# Designing a minibinder against a bacterial four-helix bundle protein

The target, a bacterial four-helix bundle protein: MVQKPKKLLNTHEDLEVYQIAFNLAMEIFELSKKFPGSEKYSLIDQIRRSSRSVCANLAEAWRRRRYKGSFLLRLNDAEAEAAESQVWLKFAVKCQYLDIETGRKLYGQYNKVLGLIVIMTNNADKWLLKTPKSPKP

The starting binder, 85 residues long: MKRNEITIEVYRFKNEFGGDLIVIGIFIKDLDDDDDDDDDNIIIASLVNDIYSLYYIIDGYVGEFKTADLDVFLAELAEVLREAM

The site centres on the target's helical stretch from I100 to W127, with K90 and V93 nearby and the N-terminal segment from K4 to E16 alongside. It mixes hydrophobic residues such as L116, I119 and W127 with many lysines. The binder meets it mainly with five strands and their connecting loops.

All structures and binding outcomes here are computed by a model, not measured. Each step alters the parent sequence, meaning the best design so far, and is compared with it.

## 1. F13L, G25W and I44R

Binding-wise, this variant is predicted to be severely impaired, and the model cannot place it confidently. In the parent, binder F13 rests on target N111, L114 and G115, G25 grazes target I119, and I44 lies against target L116 and I119. Tryptophan may be too bulky at 25, and arginine would bring charge into a greasy patch, but the effects cannot be separated. The parent stays.

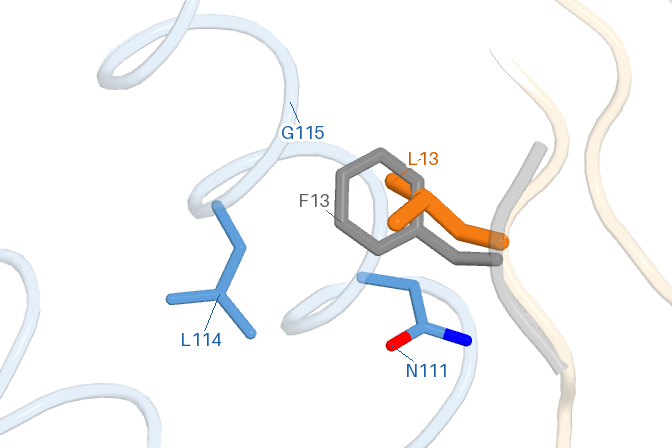
F13L beside target N111, L114 and G115, with the old side chain in gray, the new one in orange and target residues in blue. Here and below, any dashes link polar atoms that lie close in one sampled model; the text follows the consensus of the predictions, so the two can differ.

## 2. Y11H, F13L and N49R

The predicted grip on the target tightens. On the binder's first strand, H11 keeps target I119 but gives up tyrosine's contact with V118 and hydrogen bond to N122. Nearby binder E9 now bonds to N122 and touches I119. L13 covers the same residues that phenylalanine did.

Binder R49 loses asparagine's hydrogen bond to the target K105 backbone and sits near the like charge of R104, while binder V48 leaves target G108. The contacts do not clearly explain the gain, and no single change can claim it. All three carry forward.

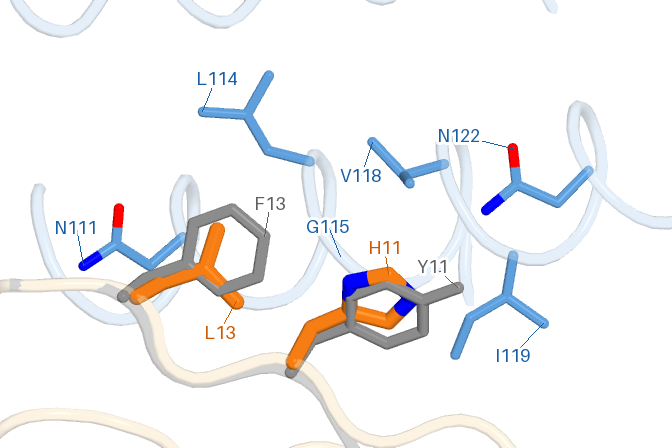
F13L and Y11H with target N111, L114, G115, V118, I119 and N122.

## 3. E9Q, R49N and Y61E

This variant is expected to engage the target far less strongly than the parent does. Binder Q9 keeps the hydrogen bond to target N123 but loses the one to N122, along with the I119 contact. On the fifth strand, Y61 lay against target K6 and L8, whereas E61 finds no lasting partner. Binder N49 recovers its bond to the target K105 backbone, so the damage plausibly comes from position 9 or 61. None of these changes is kept.

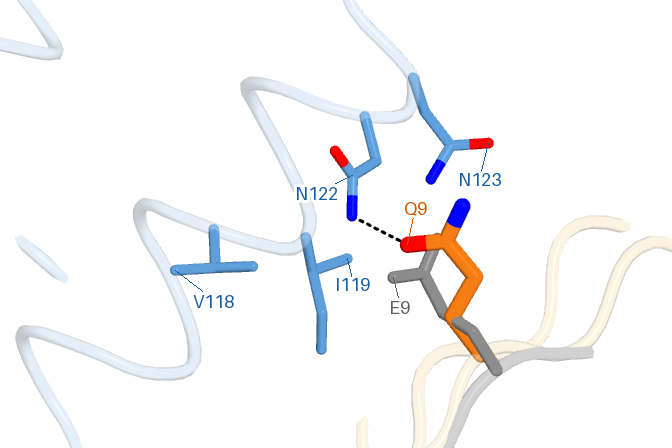
E9Q with target V118, I119, N122 and N123.

## 4. I44F

With I44F, predicted binding improves. Isoleucine on the binder's third strand touched target L116 and I119; phenylalanine keeps L116 and trades I119 for W127. The larger ring probably spans this hydrophobic patch better and offers the tryptophan an aromatic partner. Elsewhere, binder E9 settles against target N122 and binder L13 slips off L114. F44 joins the parent sequence.

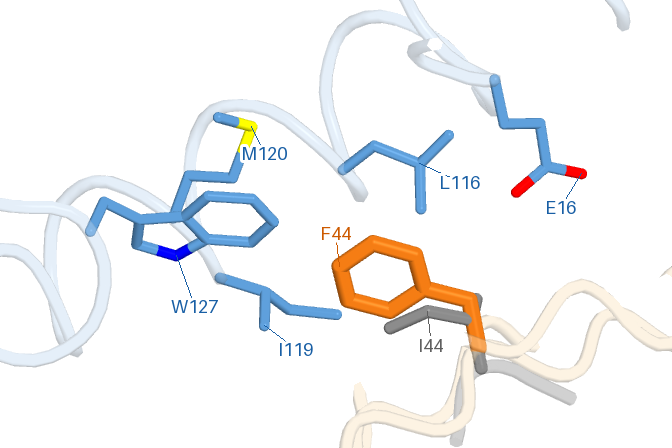
I44F with target E16, L116, I119, M120 and W127.

## 5. E16K

Binding-wise, the E16K variant is modelled as badly impaired, with no reliable docked arrangement. Binder E16, in the loop after the first strand, forms a salt bridge with target K90 and a hydrogen bond to Y107, and lies against both. Lysine would put a positive charge beside K90, likely turning attraction into repulsion. E16 stays.

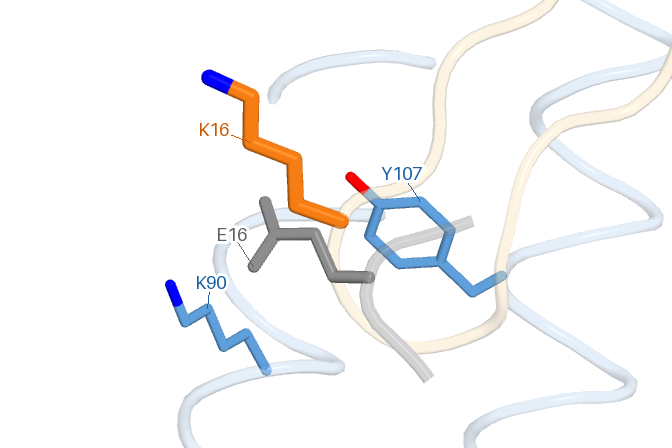
E16K, laid onto the earlier design's pose, with target K90 and Y107.

## 6. D39N

The computed grip neither tightens nor loosens appreciably. Binder D39, in an acidic loop, forms a salt bridge with target K130; neutral asparagine only brushes K126, L128 and K130. A charge pair between two loops may be worth little because water competes for both partners. The parent is retained.

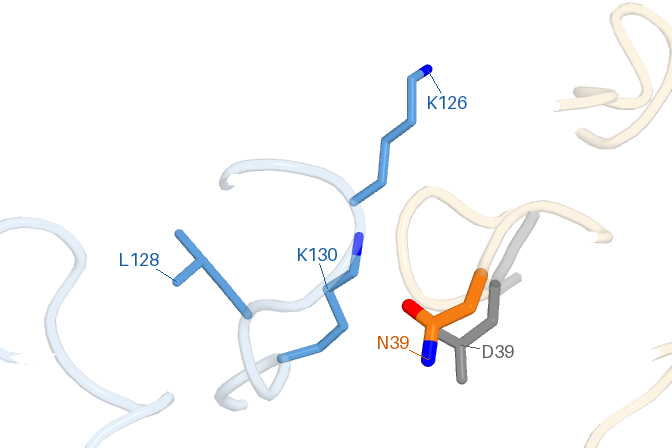
D39N with target K126, L128 and K130.

## 7. E79M

The E79M variant is predicted to engage the target about as strongly as the parent. Glutamate on the binder's helix only skims target M1, and methionine makes no persistent contact. The position seems too peripheral for this swap to matter, and the change is dropped.

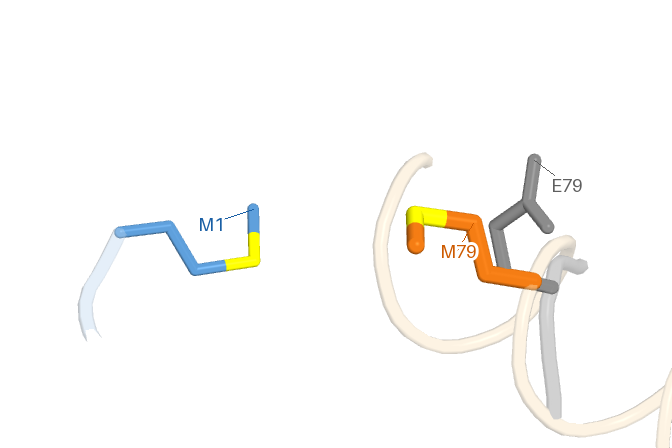
E79M with target M1.

## 8. L13K

With L13K, expected binding suffers heavily, and the model finds no trustworthy placement. Binder L13 sits against target N111 and G115. Because glycine has no side chain, it leaves a bare stretch of helix that a nonpolar group can cover. Lysine's charge is probably hard to accommodate there, especially on such a lysine-rich surface. L13 stays.

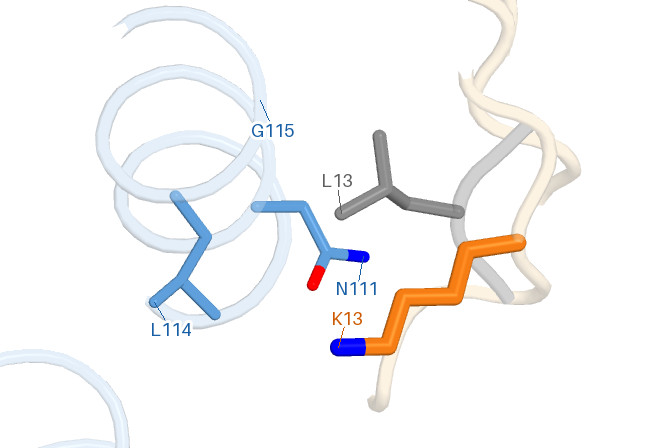
L13K, laid onto the earlier design's pose, with target N111, L114 and G115.

## 9. V62E

Predicted binding is greatly impaired for V62E, and its position on the target is uncertain. Binder V62, on the fifth strand, makes a backbone-to-backbone hydrogen bond with target K7 and nestles against L9. Glutamate could make the same backbone bond, so the likely problem is its side chain, which is a poor partner for leucine and less suited to a strand. V62 stays.

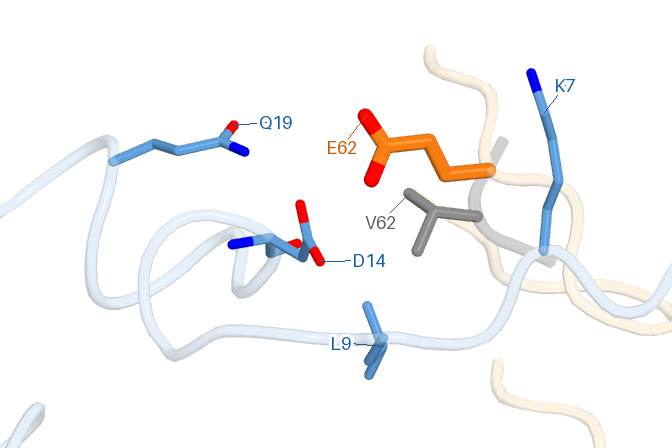
V62E with target K7, L9, D14 and Q19.

## 10. L21F and I57L

The modelled grip loosens sharply. On the binder's second strand, F21 touches target N111 and K112 just as leucine did. On the fourth, L57 keeps target L9 but loses W127. Binder V23 gains target G115 as L13 loses it, and binder E16 loses its close fit against K90 and its bond to Y107. Extra bulk at 21 may shift the sheet, or position 57 may need isoleucine's shape. Both changes are discarded.

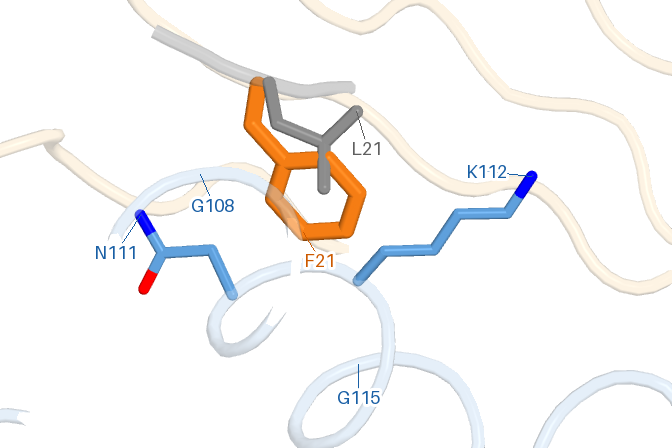
L21F with target G108, N111, K112 and G115.

## 11. L13F and E16G

This variant is computed to engage the target less strongly than the parent. Binder F13 adds target L114 to its contacts, while binder N15 picks up R104 and V23 picks up G115. Glycine at 16, however, hardly reaches target K90 or Y107, so the salt bridge and hydrogen bond disappear. That loss is the likelier cause, in line with step 5, though it is not isolated. The parent stands.

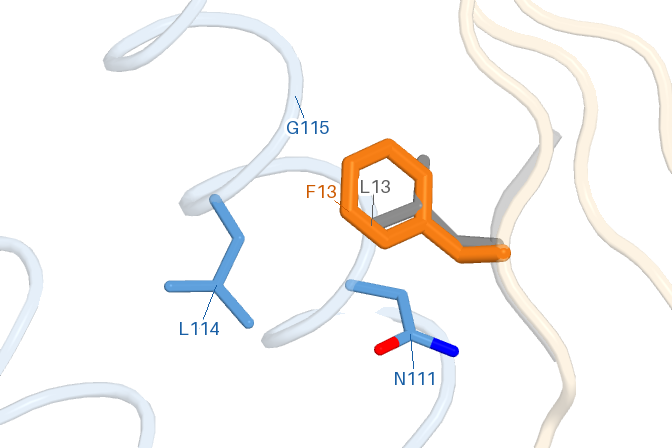
L13F with target N111, L114 and G115.

## 12. H11Y, L13F and F44I

With these three reversions, predicted binding suffers greatly. Binder Y11 regains target V118 and the hydrogen bond to N122, while binder E9 loses its hold on N122, suggesting that they compete for it. F13 regains target L114, but I44 touches only L116, without W127. Undoing step 4 probably explains part of the drop; the larger rings at 11 and 13 add contacts without rescuing it. The parent is unchanged.

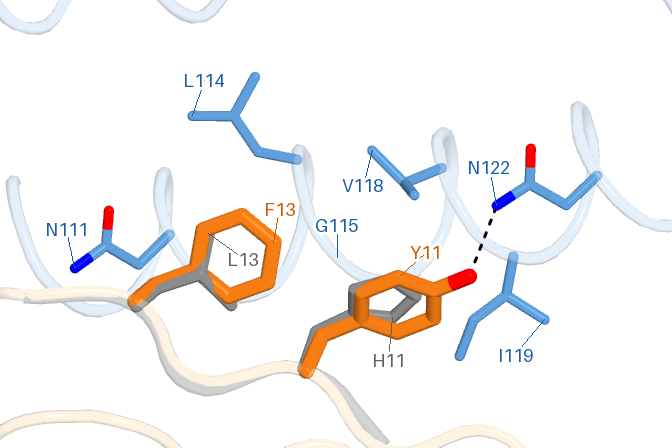
L13F and H11Y with target N111, L114, G115, V118, I119 and N122.

## 13. G25A and Y55L

Binding-wise, this pair is predicted to leave the binder much impaired, with no dependable pose. In the parent, binder Y55 hydrogen-bonds to the target D14 backbone and lies against target L15 and E16; leucine has no hydroxyl to make that bond. Binder G25 just reaches target I119, where even a methyl group might crowd the interface. Either could be responsible, and neither is kept.

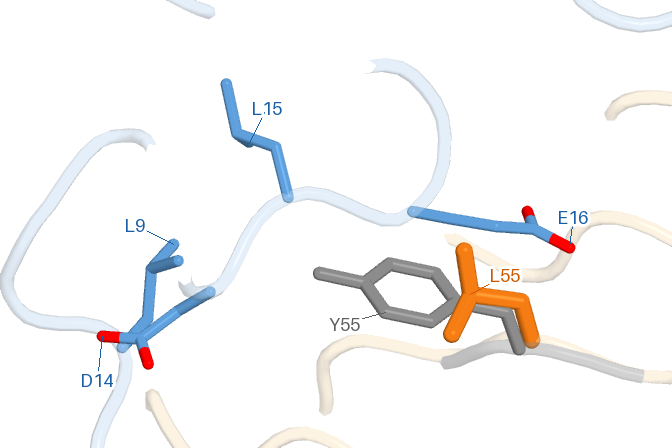
Y55L, laid onto the earlier design's pose, with target L9, D14, L15 and E16.

## 14. L13Q and F27E

The expected grip loosens drastically, and the model settles on no convincing complex. Binder F27, on the second strand, normally lies among target I119, N123, K126 and W127. Glutamate might pair with K126 but cannot replace a ring against the hydrophobic residues. Glutamine at 13 also puts a polar group over target G115. Both plausibly hurt, and the parent stays.

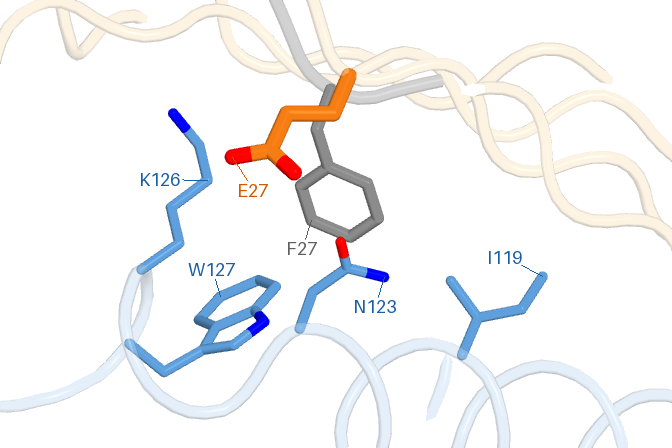
F27E with target I119, N123, K126 and W127.

## 15. L13Y and K14I

This variant is modelled as engaging the target about as strongly as the parent. Binder Y13 covers target N111, L114 and G115, as phenylalanine did. Binder I14 retains the hydrogen bond to N111, which uses the binder's backbone and so need not depend on lysine. Binder D37 loses touch with target K130. Position 13 appears to tolerate a ring, but neither change is adopted.

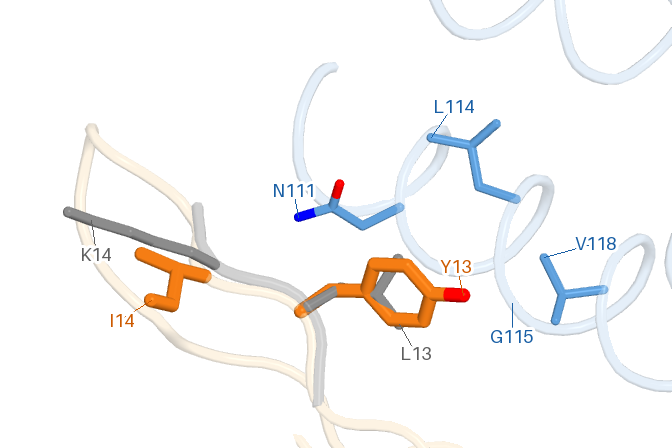
L13Y and K14I with target N111, L114, G115 and V118.

## 16. L21T and R49N

With L21T and R49N, predicted binding improves. Binder T21 keeps target N111 and K112 and adds a hydrogen bond to the G108 backbone. Binder N49 removes the positive charge near target R104 and restores the bond to the K105 backbone. Binder V23 gains target G115 and V48 gains G108 and K112, suggesting that the smaller side chains let the sheet sit closer.

Binder L13 loses target G115, E16 its bond to Y107, and D39 its salt bridge to K130. The gain belongs to the two changes together, and both carry forward.

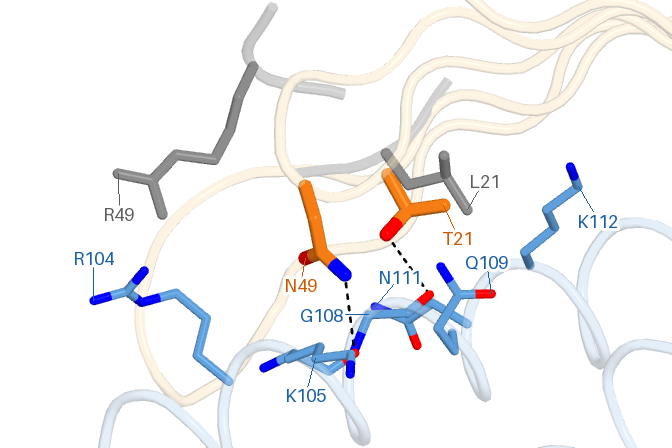
L21T and R49N with target R104, K105, G108, Q109, N111 and K112.

## What the target wants

The best design comes from step 16 and differs from the start by Y11H, F13L, L21T and I44F. It is predicted to bind far better than the start, with a confidently modelled interface.

Its sequence: MKRNEITIEVHRLKNEFGGDTIVIGIFIKDLDDDDDDDDDNIIFASLVNDIYSLYYIIDGYVGEFKTADLDVFLAELAEVLREAM

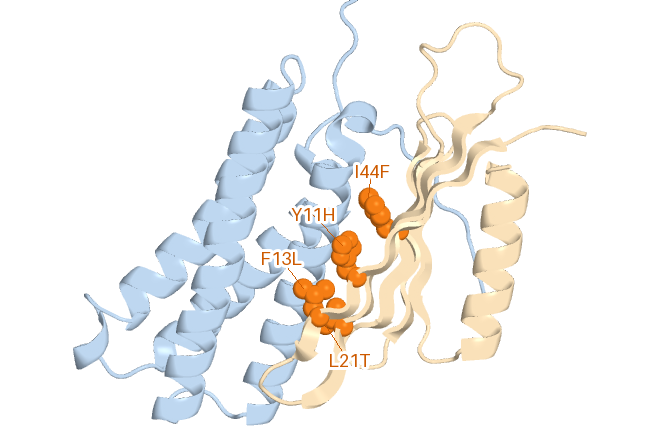
The whole final complex, with the target pale blue, the binder pale orange and side chains that differ from the start as orange spheres.

The predictions favor hydrophobic cover for target L116, I119, W127 and L9. The clearest single gain is phenylalanine at binder position 44, and valine at 62 is much preferred to glutamate. Binder F27, Y55, I57, Y61 and G25 look worth preserving, though each was changed only in combination. Binder F17, set among target K90, V93 and Y107, makes extensive contact but was never varied.

Along the target helix, they favor leucine or a tolerated aromatic at binder position 13, with histidine at 11 beside glutamate at 9. Small polar side chains at 21 and 49, tested together, suit the target backbone at G108 and K105. Position 16 favors an acid facing target K90, whereas the acids at 39 and 79 appear dispensable.

The predictions argue against lysine at binder positions 13 and 16, charged groups on the hydrophobic patches and, more tentatively, added bulk at 21 or 25.